# Designing a nanobody against a fasciclin domain protein

The target is a fasciclin domain-containing protein from Paracoccaceae: MNRRTFARLAVLAAAAATVAACAREPEQQSISDVITSNASFGTLATALQRADLIGTLDGDGSYTVFAPRNSAFAALPDGVLDNLLLPENRPALAAVLGAHVVRGEIFAAELVNQTTEITTLDGTSFTVDGFDGVKITGAAGGAVTVVQPDVMARNGVIHVIDGILLP

The starting nanobody, numbered sequentially along its chain, is: EVQLVESGGGQVETGGSLRLSCQASGSTFSTYSMAWFRQRPGKEREFVATINPGGDSTTYGSSVKGRFTISRDNAKSTVYLQMNSLKPEDTAVYYCYASSTTNVSWGQGTQVTVSS

A model of the two together, with the target as the first chain:
Amino acid sequence: MNRRTFARLAVLAAAAATVAACAREPEQQSISDVITSNASFGTLATALQRADLIGTLDGDGSYTVFAPRNSAFAALPDGVLDNLLLPENRPALAAVLGAHVVRGEIFAAELVNQTTEITTLDGTSFTVDGFDGVKITGAAGGAVTVVQPDVMARNGVIHVIDGILLP
Amino acid sequence: EVQLVESGGGQVETGGSLRLSCQASGSTFSTYSMAWFRQRPGKEREFVATINPGGDSTTYGSSVKGRFTISRDNAKSTVYLQMNSLKPEDTAVYYCYASSTTNVSWGQGTQVTVSS
């Protein structure tokens, strides 16, 4: 082995390492990016767009979002979702969506094996019961279950829920 | 339920590297989201990194992004934290964390000390 052969191998290794280092800093998804890019949240994404709240969840704050999956919306009584999506009901839609957002990052570890009171952005308070999975109680329509906790985003955490938090 | 044991902590100089491992035992490791948290002296426990069950989605705390890499090997029931370009501010107890639809588990923690 000579210096020329060794130098070529060293250059190739350095170039590969440089490319790998650049690729290690991809843009992390915001809460709004996670919601808008996942088909399981298609209805929630539409609702956020109609209420003009996508930018809020793309911002610099730290948030916890209890995100209903599509089946949670499908379980609403007939006409409720369609009525909320009417342009004249945009303030009511924003209030309902704000009931799903809490300031700060709340991980599932902070909720399990205890009862926690949460106040949402719209001022609604509800109880999180962590003694058999994580359930949100006090919402109209009954208890709501977290079905996938701790989905992390760059500006907070998403907990996927199986119902709608109606104030 | 899953039990978590961290290893790989120790003392290293500023600018150095360390790799933490977290061995899981018990049921169905592949269904858990895995994460690393740390508690610096006199501070609250803070988020470091997370990886989804499939291993294809990761998120990092802003203070470690670009320096730390989380990975997992579902065949070995192990999650890793590769820590590069270490700073004195990275001195902490590092905790492994597992989260599923019904369970949360913490490891016992491993000490990392970064000297000047």

Nothing here is measured in a lab: structures and outcomes alike are computed predictions.

## 1. Val104Phe

The starting binder has no reliable placement on the target, so its CDR3 residue Val104 has no known partners. Would Val104Phe make it better?

Probably not; it looks worse. The mutant also lacks a reliable placement, so contacts cannot explain the decline.

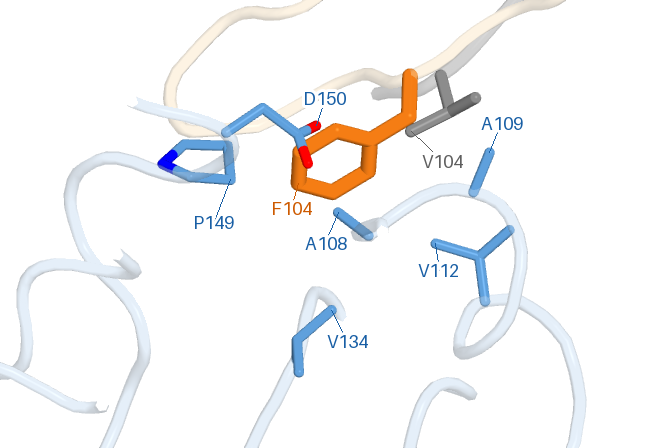
Val104Phe near target Ala108, Ala109 and Val112, with the old side chain gray, the new one orange and target residues blue. Throughout, dashed lines are the polar contacts of just the one model drawn; some don't hold up in repeat predictions, and the text doesn't count them.

## 2. Ser33Ala

Binder Ser33, in CDR1, likewise has no assignable contacts. What does Ser33Ala do to target engagement?

Probably nothing. The binding position remains uncertain, which leaves the hydroxyl's role open, and the starting design remains the running best.

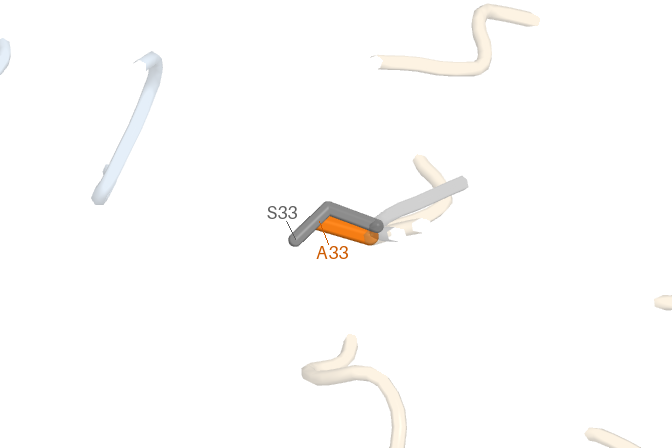
Ser33Ala, with no target residue close enough to draw.

## 3. Thr101Ala

Binder Thr101, in CDR3, has no established partner either. How does Thr101Ala affect binding?

It is predicted to improve it, and this mutant becomes the running best. The binder now settles on the target, with Ala101 against target Val147. A small, unbranched side chain may let the loop approach more closely.

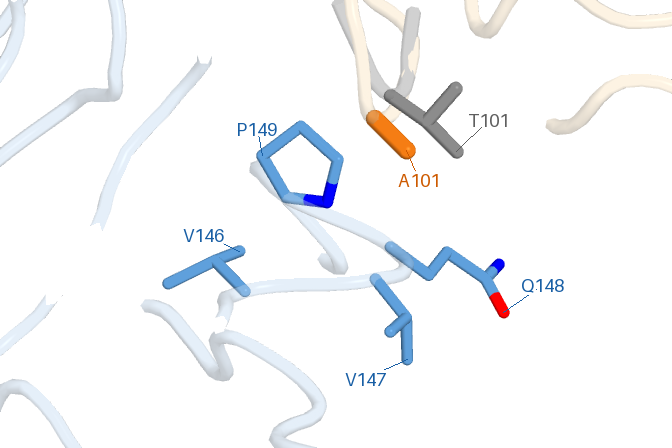
Thr101Ala beside target Val146, Val147, Gln148 and Pro149.

## 4. Thr58Val and Tyr97Phe

Binder Thr58, in CDR2, grazes target Gln28. Binder Tyr97, in CDR3, lies against target Ala109 and Asp150, hydrogen bonding to Asp150 and the Ala109 backbone. Would Thr58Val with Tyr97Phe help?

Probably not; it looks far worse, and no dependable binding position remains. Both substitutions remove a hydroxyl. Tyr97's bonds make it the likelier cause, but this pair cannot establish that.

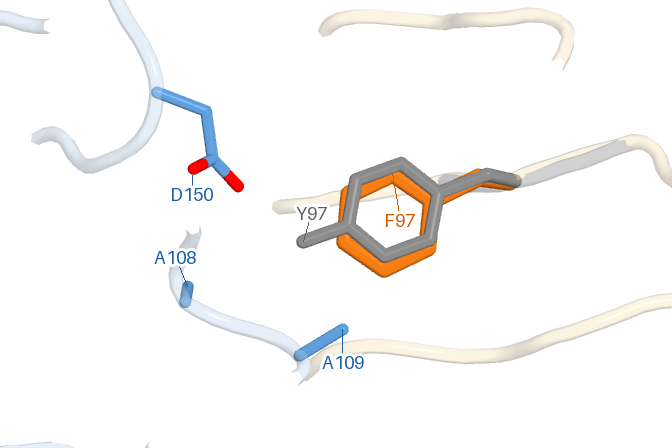
Tyr97Phe, laid onto the earlier design's pose, beside target Ala108, Ala109 and Asp150.

## 5. Thr58Leu and Ala101Val

Binder Thr58 only brushes target Gln28, while binder Ala101 rests on target Val147. What follows from Thr58Leu with Ala101Val?

Probably weaker engagement, and the placement becomes uncertain. Valine branches like the original threonine and may crowd position 101, although Leu58 could also be responsible.

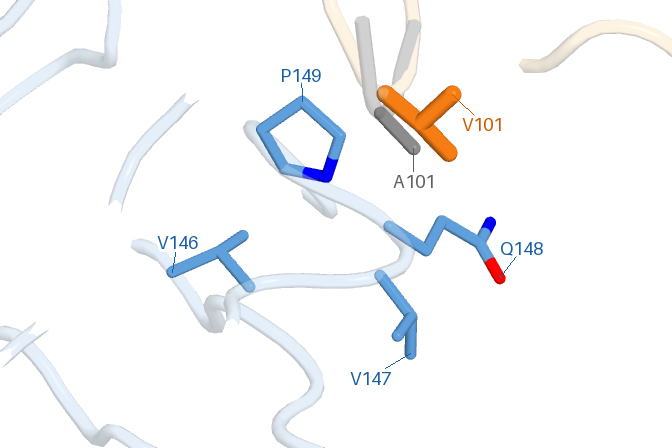
Ala101Val beside target Val146, Val147 and Pro149.

## 6. Tyr97Ala

Binder Tyr97 both packs and hydrogen bonds with target Ala109 and Asp150. How does Tyr97Ala affect binding?

It is predicted to impair it severely, leaving no settled complex. Alanine has neither ring nor hydroxyl, so either loss could matter.

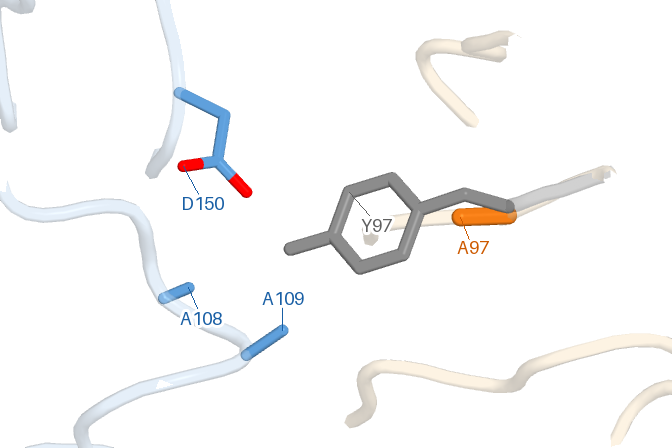
Tyr97Ala, laid onto the earlier design's pose, beside target Ala108, Ala109 and Asp150.

## 7. Thr50Asn and Ala101Ser

Binder Thr50, in CDR2, contacts target Met152, and binder Ala101 contacts target Val147. Would Thr50Asn with Ala101Ser make a better binder?

Probably, yes, and both substitutions enter the running best. Asn50 and Ser101 keep the same partners, so the contacts neither explain the gain nor show which substitution supplies it. Serine does keep position 101 small and unbranched.

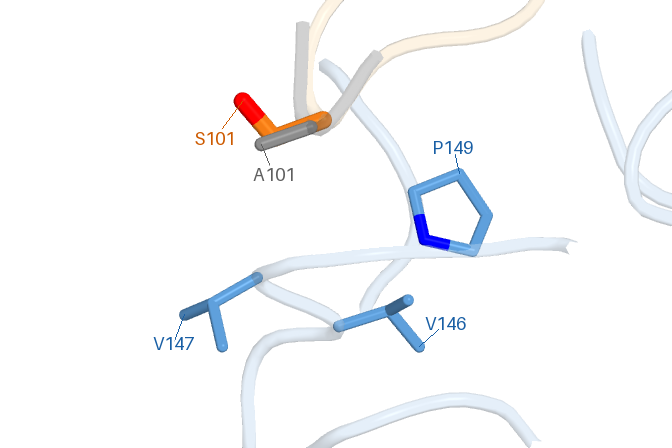
Ala101Ser beside target Val146, Val147 and Pro149.

## 8. Tyr97Phe

Binder Tyr97 still hydrogen bonds to target Asp150 and the Ala109 backbone. What does Tyr97Phe alone do to engagement?

Probably it becomes far weaker, and the binder loses its defined position. Phenylalanine keeps the ring and lacks only the hydroxyl, so that group's hydrogen bonding appears central to the interface.

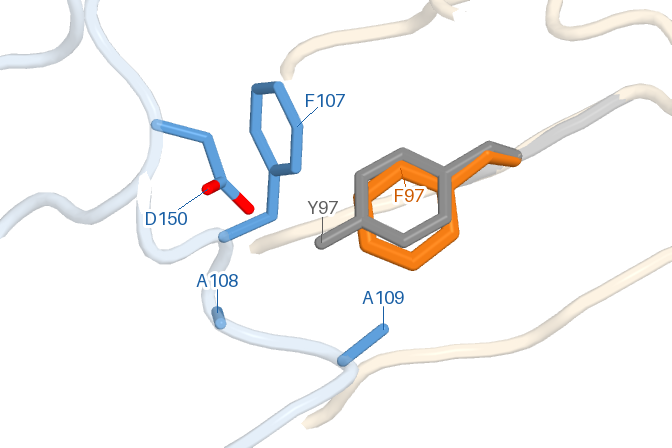
Tyr97Phe, laid onto the earlier design's pose, beside target Phe107, Ala108, Ala109 and Asp150.

## 9. Thr59Pro and Tyr97Leu

Binder Thr59, in CDR2, touches target Met152 and Ala153 and hydrogen bonds to the Met152 backbone. Binder Tyr97 holds target Ala109 and Asp150. How does Thr59Pro with Tyr97Leu affect binding?

It is predicted to impair it greatly, with no trustworthy placement. Proline cannot donate a hydrogen bond, and leucine lacks tyrosine's hydroxyl. Losing Tyr97 could suffice, so proline's own cost is unknown.

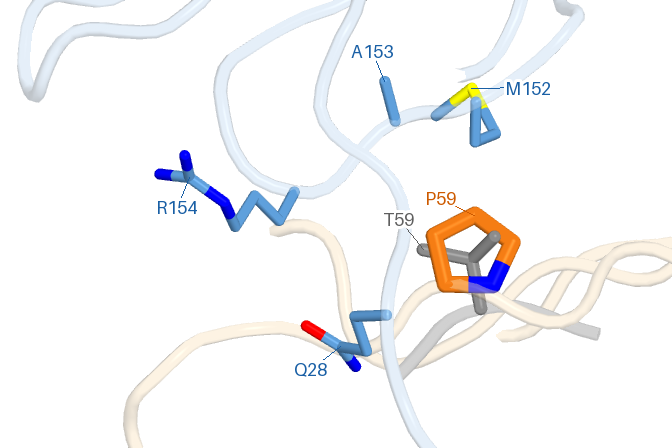
Thr59Pro beside target Gln28, Met152, Ala153 and Arg154.

## 10. Ala35Leu

Binder Ala35, in CDR1, makes no consistent contact with the target. Would Ala35Leu improve the design?

Probably, yes, by a large margin, and this mutant becomes the running best. Leu35 reaches target Phe107 and Met152. The longer hydrocarbon side chain likely fills space that alanine leaves empty, shielding these hydrophobic residues from water.

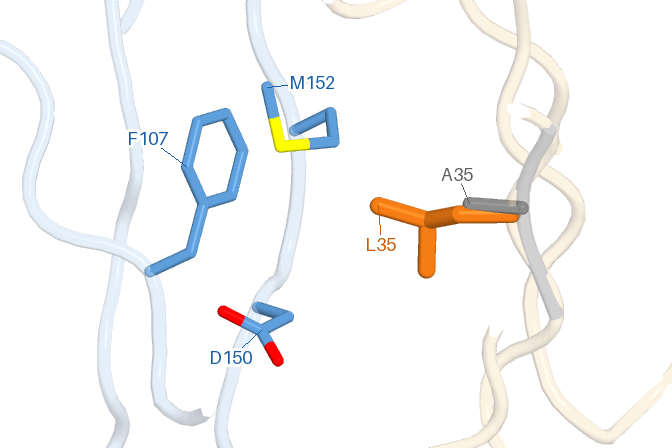
Ala35Leu beside target Phe107, Asp150 and Met152.

## 11. Tyr97Asn and Ser100Asn

Binder Tyr97 now hydrogen bonds to the target's Ala108 backbone as well as to Ala109 and Asp150. Binder Ser100, in CDR3, skims target Pro149. What follows from Tyr97Asn with Ser100Asn?

Probably far weaker engagement. Asn100 still skims Pro149, while Asn97 only grazes Ala109 and Asp150. Binder Ser33 gains a hydrogen bond to the Asp150 backbone, Leu35 meets Asp150 and Phe47 meets target Phe107, without making up the loss. Asparagine is polar but seems too short to replace tyrosine, though Asn100 may contribute.

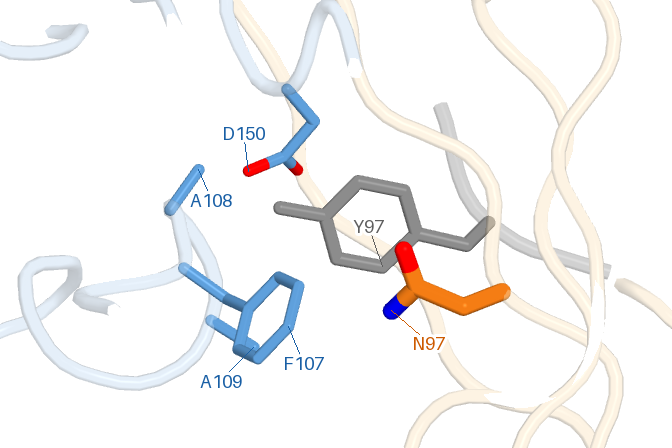
Tyr97Asn beside target Phe107, Ala108, Ala109 and Asp150.

## 12. Ser33Ala and Ser101Thr

Binder Ser33 lightly touches target Asp150, and binder Ser101 sits against target Val147. How does Ser33Ala with Ser101Thr affect binding?

It is predicted to impair it sharply. Ala33 has no lasting contact and Thr101 still meets Val147, changes too modest to explain the drop. Branching at 101 is again suspect, but Ser33Ala may matter too, since its neutral result comes from a design with no settled placement.

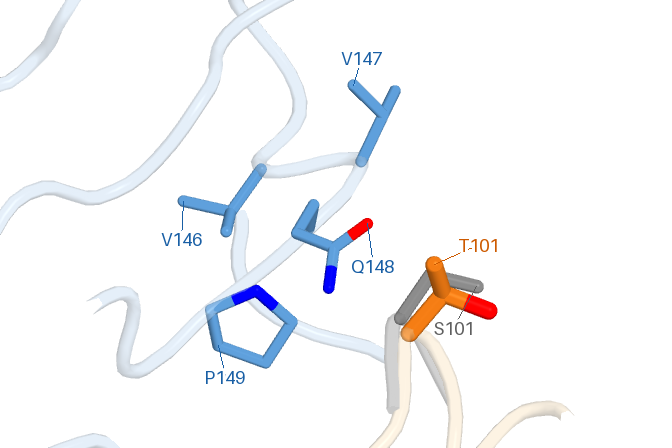
Ser101Thr beside target Val146, Val147 and Pro149.

## 13. Val104Met

Binder Val104 nestles against target Ala108, Ala109 and Val112. Would Val104Met make the binder better?

Probably not; it looks far worse. Met104 keeps Ala108 and Val112 but trades Ala109 for Pro149. Binder Ser99 gains packing against target Asp150, but Leu35 loses Phe107, Thr59 loses Ala153 and Tyr97 loses its bond to the Ala108 backbone. A larger side chain seems to shift the whole binder, consistent with phenylalanine's earlier decline.

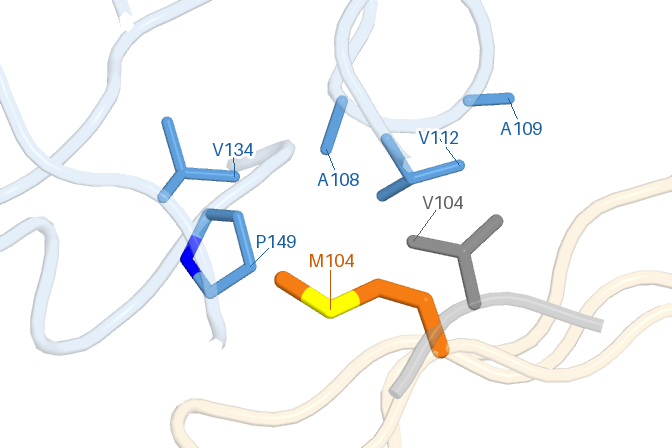
Val104Met beside target Ala108, Ala109, Val112 and Pro149.

## 14. Tyr97His

Binder Tyr97 links target Asp150 with the backbone of Ala108 and Ala109. What does Tyr97His do to engagement?

Probably it weakens drastically, and the placement is no longer dependable. Histidine is aromatic and can hydrogen bond, but its shorter reach likely cannot put a polar group where tyrosine does.

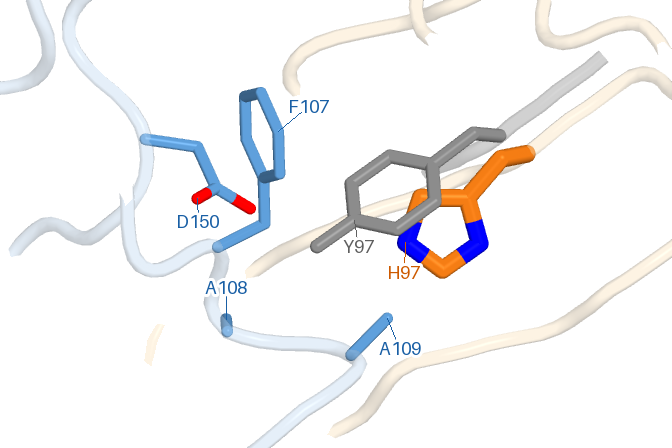
Tyr97His beside target Phe107, Ala108, Ala109 and Asp150.

## 15. Ser99Asn and Ser101Met

In the binder's CDR3, Ser99 hydrogen bonds to target Asp150 and Ser101 touches target Val147. How does Ser99Asn with Ser101Met affect binding?

It is predicted to impair it heavily, leaving the binder without a clear position. Both side chains grow and may crowd the loop, but their effects cannot be separated.

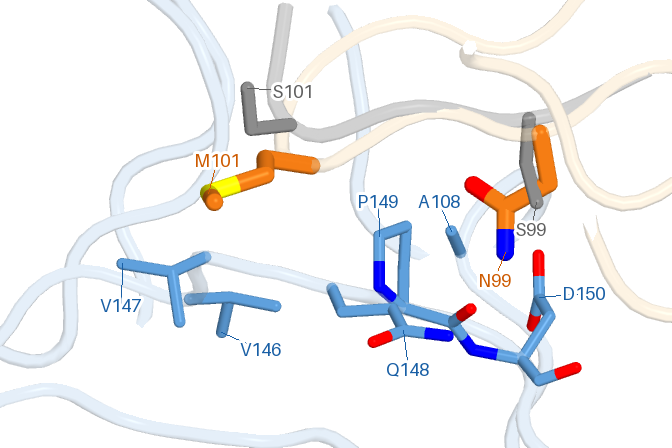
Ser99Asn and Ser101Met, laid onto the earlier design's pose, near target Val147, Pro149 and Asp150.

## 16. Ser33Ala and Asn50Thr

Binder Ser33 brushes target Asp150, and binder Asn50 lies against target Met152. Would Ser33Ala with Asn50Thr help?

Probably not; it looks far worse, with no reliable placement. Ser33's hydroxyl, Asn50's amide or both may matter more than their modest contacts suggest.

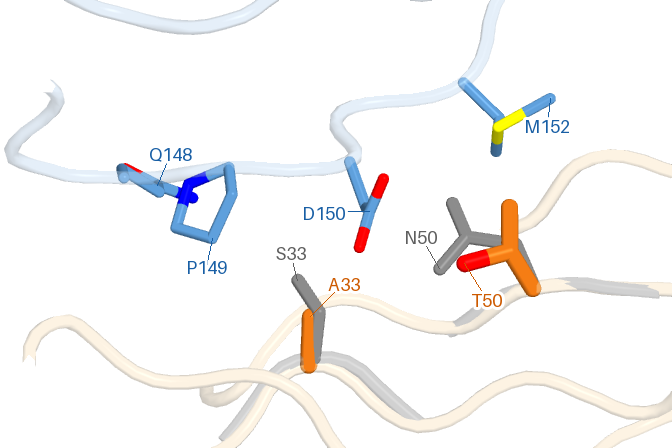
Ser33Ala and Asn50Thr, laid onto the earlier design's pose, near target Pro149, Asp150 and Met152.

## What this target wants

The overall best, from trial 10, carries Ala35Leu, Thr50Asn and Thr101Ser. It is predicted to be far better than the start, with a confidently modelled interface: EVQLVESGGGQVETGGSLRLSCQASGSTFSTYSMLWFRQRPGKEREFVANINPGGDSTTYGSSVKGRFTISRDNAKSTVYLQMNSLKPEDTAVYYCYASSSTNVSWGQGTQVTVSS

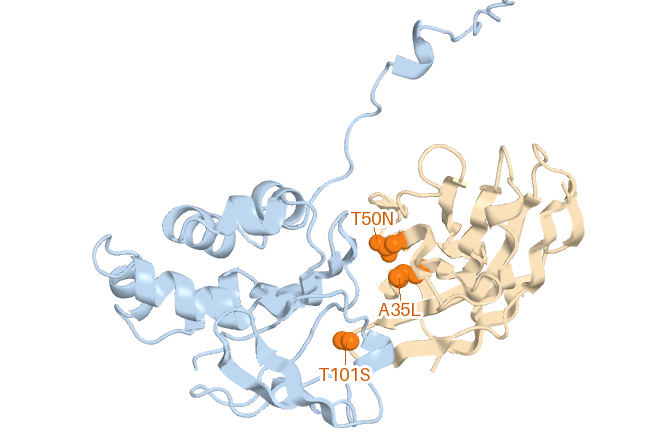
The final complex, with the target pale blue, the binder pale orange and side chains that differ from the start as orange spheres.

The predictions favor tyrosine at binder position 97, reaching target Asp150 and the Ala108 and Ala109 backbone, with binder Ser99 also bonding to Asp150. They favor hydrophobic cover for target Phe107 and Met152: binder Leu35 spans both, Phe37 meets Phe107, and Phe47 and Asn50 meet Met152. Compact side chains suit the rest of CDR3, with valine at 104 against target Ala108, Ala109 and Val112, and serine or alanine at 101 against Val147.

Binder Thr59 bonds to the target's Met152 backbone, Tyr60's backbone bonds to Gln28, Lys65 forms a salt bridge with Glu25, and Trp106 rests on Ala109, though none is tested alone.

The predictions argue against replacing Tyr97, enlarging Val104 or putting a branched or long side chain at 101. More tentatively, because the evidence comes from paired substitutions, they favor keeping Ser33, Asn50 and Ser99.